Side-chain replacements in a minibinder for an anti-sigma factor antagonist

The target was the anti-sigma factor antagonist from Pseudonocardia thermophila.

Target sequence: MRPSADEGNGLDGPVTGLDVRVVERPPDAVLIEVSGELDLLTVPEFAACVDRVVARRRRVVLDLDKVGFCGAAGVRELVRASAAAREAGAGLLVAGASPVVHRVVDLCGAAAALTWAE

Starting binder sequence: RRLTEEEVRDLFIDIYVEFDFGGYKGSPRAARRIARRIRLRALALGMSEEDAEFLAELVREAVRLGRRSRSRGRERLREIEREYREAAARQ

Predicted complex (target, then binder):
């Protein structure tokens, strides 16, 4: 018998979740697809992923369409990552973002600090 | 420990986002889920378990109030934020 009969989000369920998928886009880009939550608890995992791509001097293309929650710490990290990619000479492009990401970026006043595909 | 003013600002941005993206319409279970997420963030910021739970309960109550009135729920969250900002400022 399962220890919980809850609806998949009870007291014992997962408390945070981030999924990051990295897809090579020759000749010089890497697509990073993010789903789940991008917040204070998950930012370190996201940052490590982005930093590895930036260290390879690849253009970062970031797909945030499946991000279900984004917090202020997430937005600060997006800005940091964008600056780091620019300093490495490659840059970071936000190819898409969910409504919650757009909202929090606006609340933080950070929209102009990011490069948007549109 | 007590949060800095910047930490209060960031934490409440997260609380408002949870509220605005459906929290005010949520069931009691949704309100508990949001409160748990906020408690975890408060703990990660270094709040004691007791203080994090207290804040989480205030947030849960505000979310439930929002089900009856979005504006009253949001107003309650602003009142709570003001208290935490004042506490942070005294440090």

All structures and effects described here came from computed models of the interface, not from experiments.

The first mutant carried V17W in the binder's first helix, where valine rested against target F69 and V104. It was predicted to destabilize the complex severely. No reliable binding pose emerged, perhaps because tryptophan was too bulky for the space that valine filled.

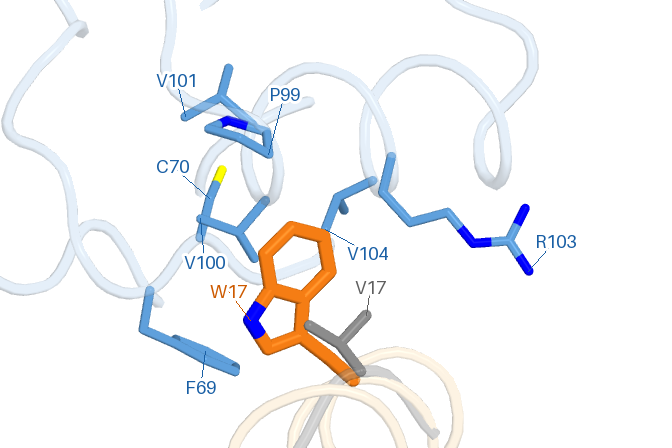
V17W laid onto the parent's pose near target F69, V100 and V104, with the old side chain gray, the new one orange and target residues blue. In every panel, a dashed line is a polar contact in that particular model; some don't hold up in repeat predictions, and the text doesn't count them.

E18Q removed the charge from the neighboring binder residue, which also lay against target F69. The predicted effect was strongly deleterious. Glutamine still touched F69, and binder R37 picked up target V15, so the contacts did not explain the loss.

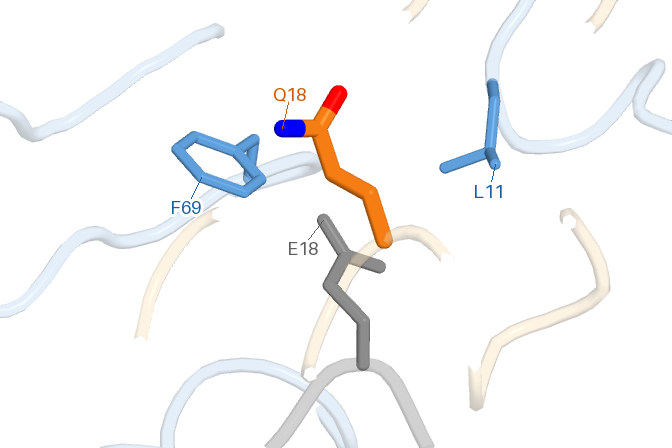
E18Q with target L11 and F69.

In the binder's second helix, L40I changed a leucine that only grazed target V15 and L41. This was predicted to stabilize the complex, and the mutant became the parent sequence. Isoleucine packed properly against target L41, suggesting that its earlier branch point suited that hydrophobic surface.

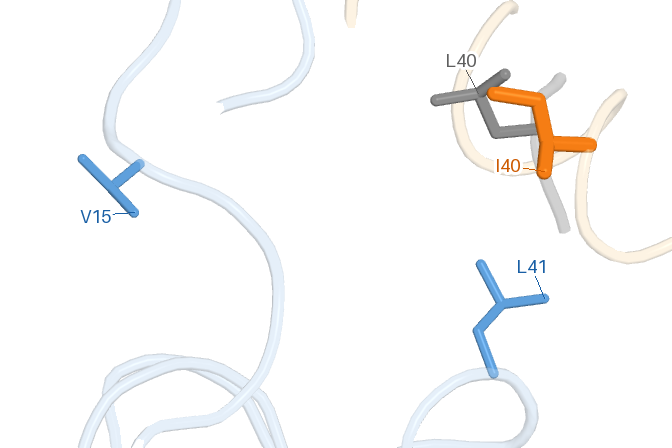
L40I with target V15 and L41.

The next mutant combined V17W, I40R and R74T. Binder V17 contacted target F69 and V104, binder I40 contacted target L41, and binder R74, in the fourth helix, sat near the like-charged target R103. The set was predicted to be highly deleterious and gave no dependable pose. The tryptophan could have accounted for that, given its earlier result, so the other replacements could not be judged.

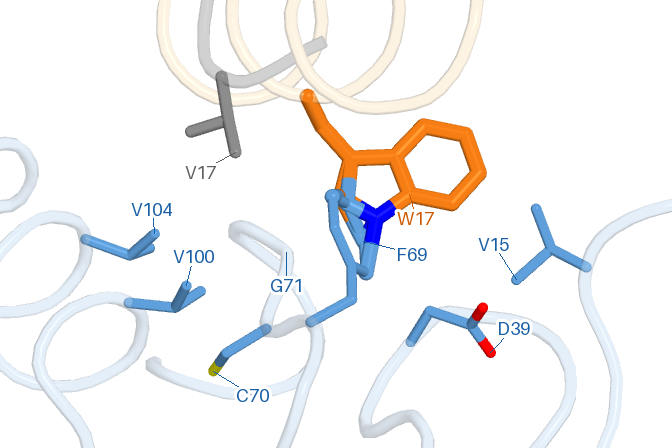
V17W with target F69, V100 and V104.

F21Y, R32H and A44L were tried together. In the first helix, binder F21 lay across target P99, V100 and R103; in the second, R32 had no consistent partner and A44 brushed target L40 and L41. The combination was predicted to destabilize the complex greatly. The new leucine packed against both target leucines, while tyrosine lost P99. That loss may have mattered, but the three effects could not be separated.

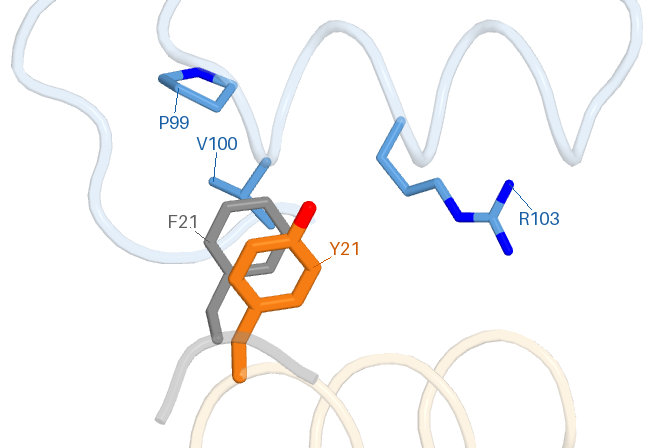
F21Y with target P99, V100 and R103.

Another mutant altered charged binder residues with E6Q, R9A and R37E. E6 packed against target R76 and formed a salt bridge with it, R9 sat near that same arginine, and R37 paired with target E37. The prediction was strongly deleterious. Glutamine hardly reached R76, and the other two positions had no lasting contact. Losing the salt bridges probably outweighed any relief of repulsion at position 9.

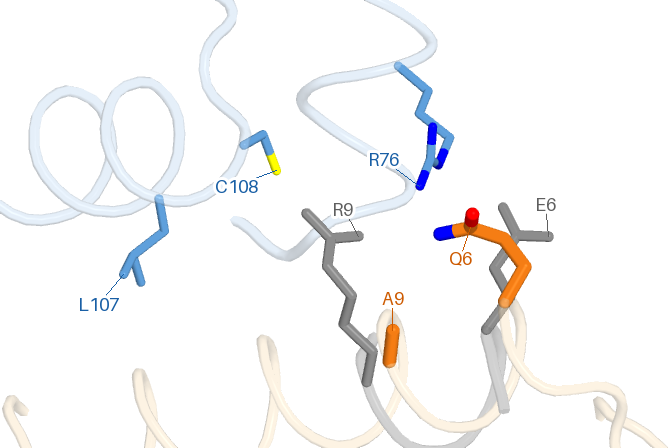
E6Q and R9A with target R76, L107 and C108.

R29H changed a second-helix binder residue with no regular target partner. It was predicted to be neutral, and the parent sequence was kept. Histidine found no partner either, as expected for a position contributing little to the interface.

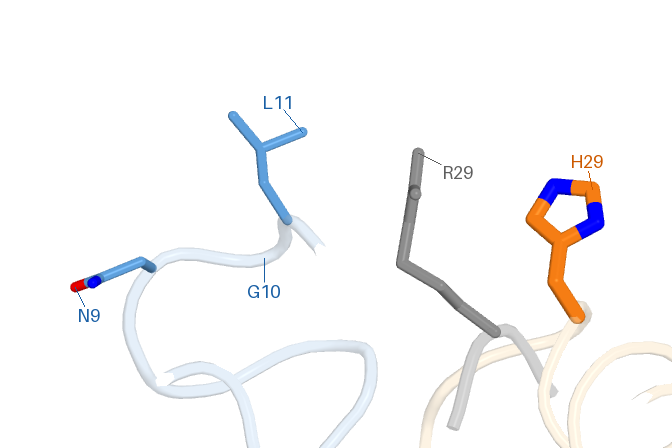
R29H with target N9, G10 and L11.

R37E was then tested alone, reversing the binder charge that paired with target E37. It was predicted to destabilize the complex sharply, and the binder could not be placed reliably. Glutamate presumably turned attraction into repulsion beside the acidic target loop holding E37 and D39.

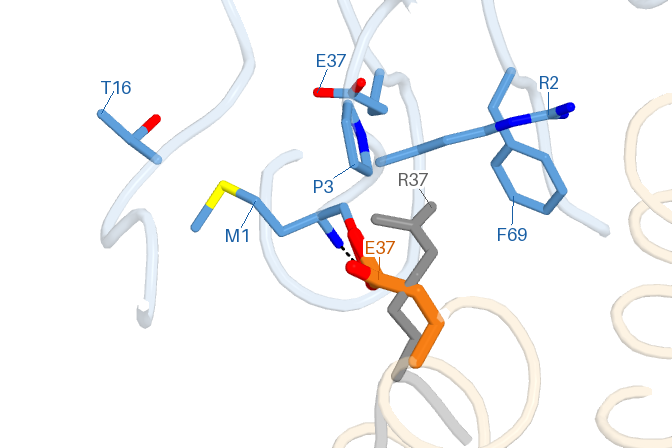
R37E with target T16, E37 and F69.

R33P put proline into the binder's second helix, where arginine had lightly touched target N9. This was predicted to be very deleterious. The pose moved: proline skimmed target D6, binder Y24 met target G68, and binder R37 lost its salt bridge to target E37. Proline lacks the backbone NH used in helical hydrogen bonds and may have distorted the helix.

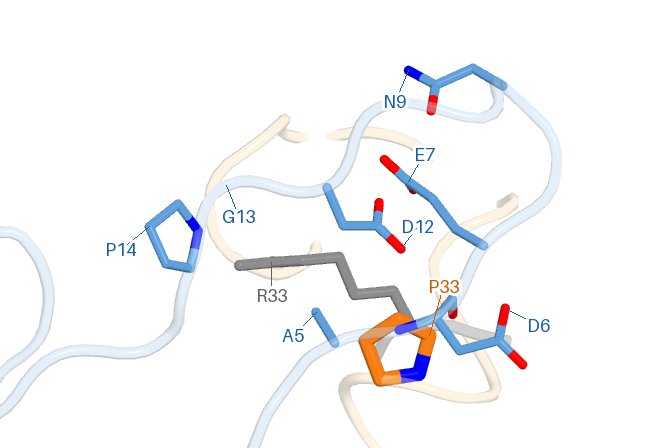
R33P with target D6, N9 and D12.

Back in the first helix, D20N replaced the binder aspartate that formed a salt bridge with target R103. The replacement was predicted to destabilize the complex substantially. Asparagine made no persistent contact, and binder R9 and R74 no longer sat near target arginines. Since the two side chains are similar in size, the missing negative charge was the likely cause.

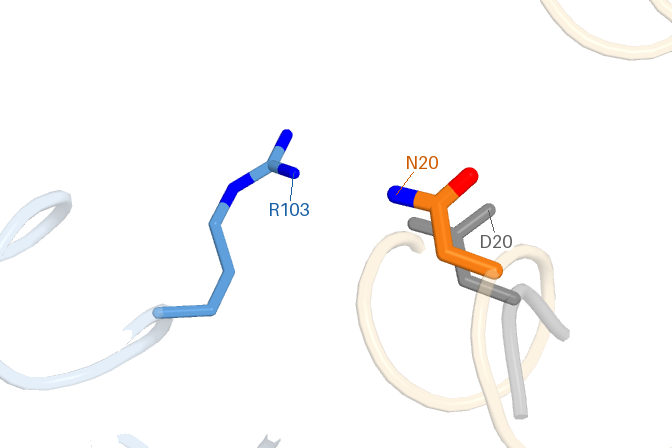
D20N with target R103.

E6R reversed the charge of the binder glutamate that leaned on target R76 and formed a salt bridge with it. The predicted result was strongly deleterious. The new arginine lay near R76, and binder R9 no longer did. An attractive pair had apparently become a repulsive one.

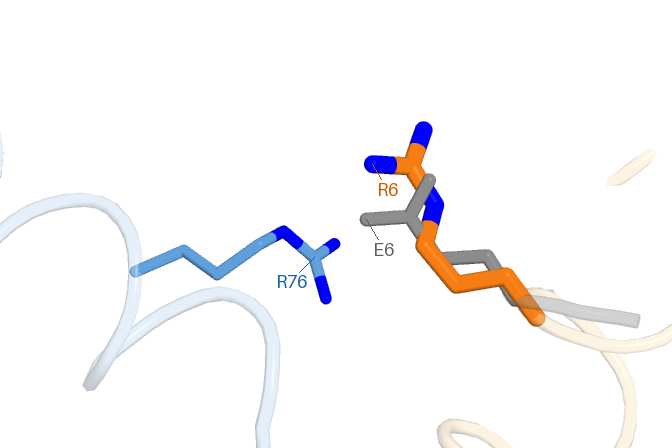
E6R with target R76.

One helical turn along, D10T changed a binder aspartate that contacted target A72 and also formed a salt bridge with target R76. It was predicted to destabilize the complex heavily. Threonine kept the A72 contact and hydrogen-bonded to R76, while binder R9 left that arginine's vicinity. A neutral hydrogen bond seemed a poor substitute for the charge pair.

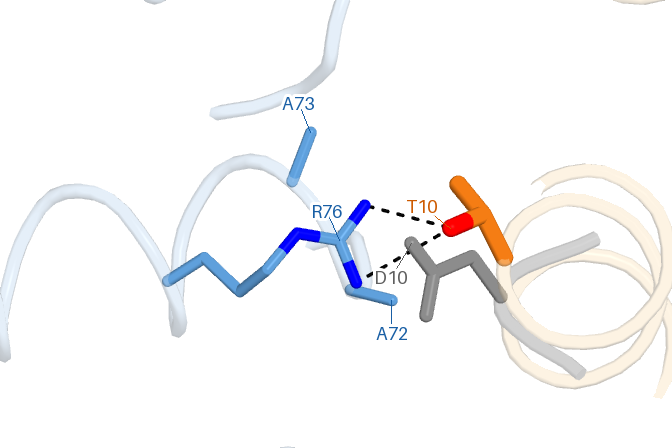
D10T with target A72, A73 and R76.

The following mutant carried L3M in the binder's opening loop, plus V63I and L65E in its third helix. None of the original residues touched the target consistently. Together, the replacements were predicted to be highly deleterious. The new residues made no regular contacts either, leaving the result unexplained, although an effect on the binder's own fold was possible.

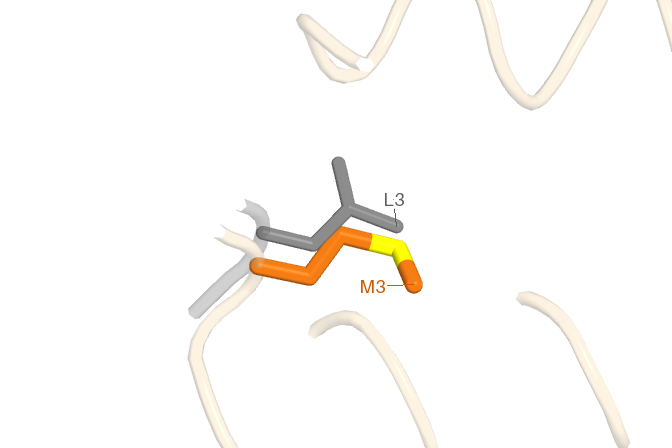
L3M, with no target residue close enough to be drawn.

R41Y replaced a second-helix binder arginine that formed a salt bridge with target D39 and rested on target F69. This was predicted to be beneficial, and it joined L40I in the parent sequence. Tyrosine hydrogen-bonded to D39 and packed against target D39, L40, L41 and F69. Binder R37 now formed a salt bridge with D39 and touched F69. The ring probably covered the hydrophobic patch better, while its hydroxyl and the nearby arginine satisfied the aspartate.

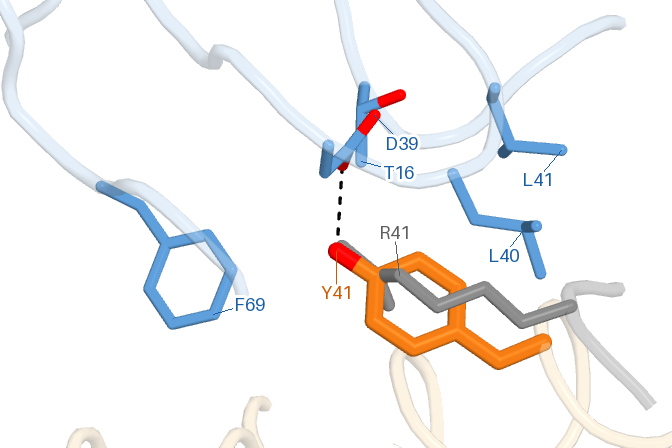
R41Y with target D39, L40, L41 and F69.

D10Q revisited the binder aspartate lying against target A72 and paired with target R76. The mutant was predicted to destabilize the complex to a large degree. Like threonine, glutamine retained A72 and hydrogen-bonded to R76; binder R37 also gained target V15. With both a short and a long neutral residue faring badly, charge looked like the requirement.

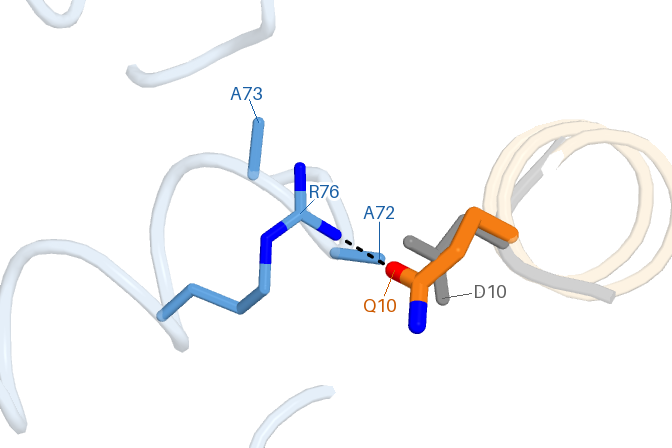
D10Q with target A72, A73 and R76.

R36K exchanged one basic residue for another in the binder's second helix, where arginine rested on target V15. The effect was predicted to be neutral, so the parent sequence stayed. Lysine kept V15 and hydrogen-bonded to the backbone of target G13, and binder R37 also reached V15. These additions at the edge of the interface apparently counted for little.

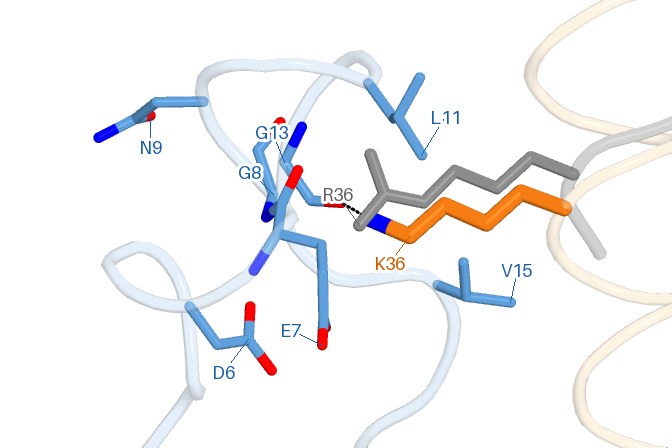
R36K with target G13 and V15.

R37I put a hydrophobic side chain in place of the binder arginine that paired with target D39 and contacted target F69. It was predicted to be severely deleterious. Isoleucine still touched F69, but the pose changed. Binder Y41 lost target D39 and binder F21 lost target V100, while binder R36 paired with target E37 and binder I40 met target D39 and L41. Together with R37E, this suggested that a positive charge here helped position the binder against the acidic loop.

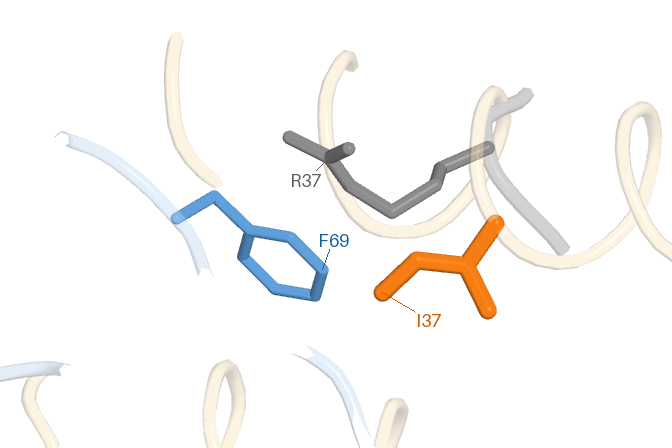
R37I with target F69, the old binder laid onto the new pose.

F21Y was next tried alone, adding a hydroxyl to the binder ring that covered target P99, V100 and R103. This was predicted to destabilize the complex. Tyrosine retained only R103, and binder D20 lost its salt bridge to that residue, though binder I40 gained packing on target L41. The polar hydroxyl probably fitted poorly against the nonpolar proline and valine.

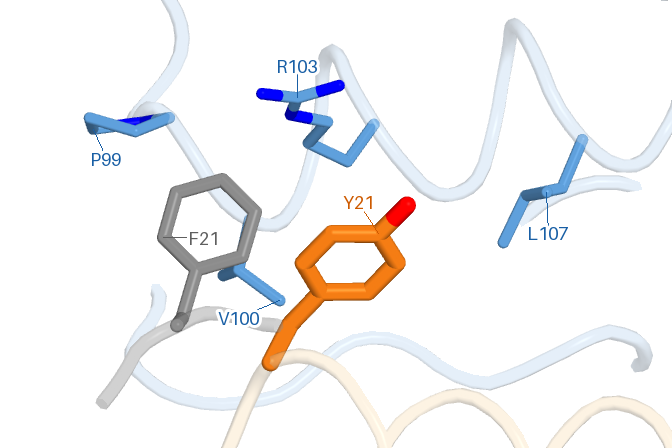
F21Y with target P99, V100 and R103.

E18M, D20E and G66A were introduced together. Binder E18 lay against target F69, D20 paired with target R103, and G66, in the third helix, had no regular target contact. The mutant was predicted to stabilize the complex and became the parent sequence. Methionine packed on F69, glutamate preserved the salt bridge, alanine stayed out of contact, and binder R37 lost its touch on F69. Methionine may have suited the aromatic ring, and alanine generally favors helices more than glycine does, but no single replacement could be credited. The result did suggest that position 18 could do without a negative charge, despite E18Q.

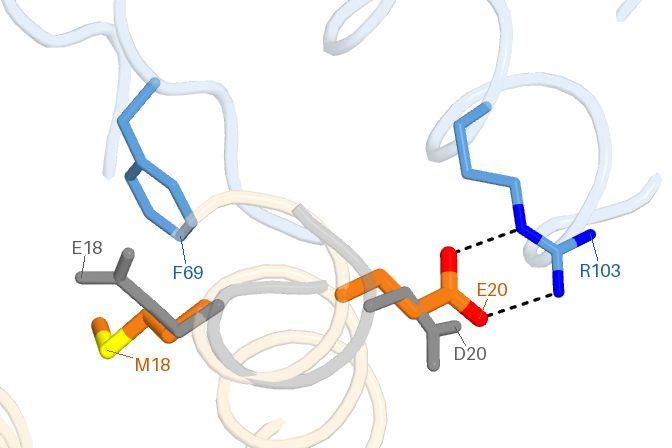
E18M and D20E with target F69 and R103.

That mutant was the best design overall, carrying E18M, D20E, L40I, R41Y and G66A. Its complex was modelled with confidence and predicted to be far more stable than the starting one.

Final binder sequence: RRLTEEEVRDLFIDIYVMFEFGGYKGSPRAARRIARRIRIYALALGMSEEDAEFLAELVREAVRLARRSRSRGRERLREIEREYREAAARQ

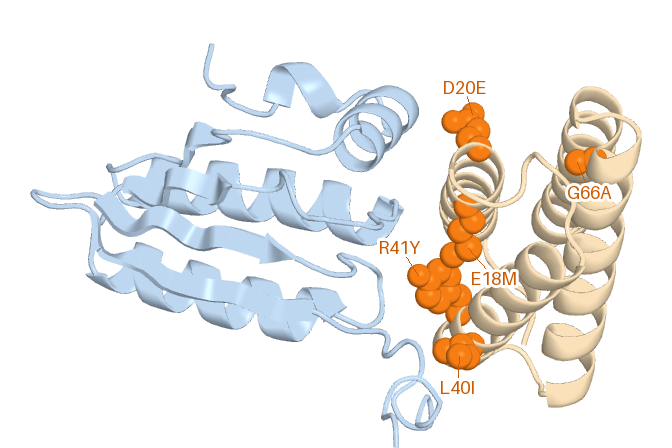
The final complex, with the target pale blue, the binder pale orange and side chains that differ from the start as orange spheres.

For this target, the predictions favored a hydrophobic center bordered by complementary charges. On the binder's first helix, that meant a compact residue such as valine at 17 against target F69 and V104, and phenylalanine at 21 over target P99 and V100. Methionine at 18 was compatible with F69. Binder I13 against target A72 and L107, and D14 hydrogen-bonded to the A72 backbone, also supported the modelled interface but were never varied. Acidic residues were preferred at binder positions 6 and 10, near target R76, and at 20, facing target R103, although E6 was not among the final model's contacts.

On the second helix, the predictions favored arginine at 37 for the target's acidic loop, isoleucine at 40 against target L41, and tyrosine at 41 spanning target D39, L40 and L41, with the unchanged binder L45 also resting on target L40. They argued against tryptophan at 17, glutamine at 18, tyrosine at 21, proline at 33, and neutralizing or reversing the charges at 6, 10, 20 and 37.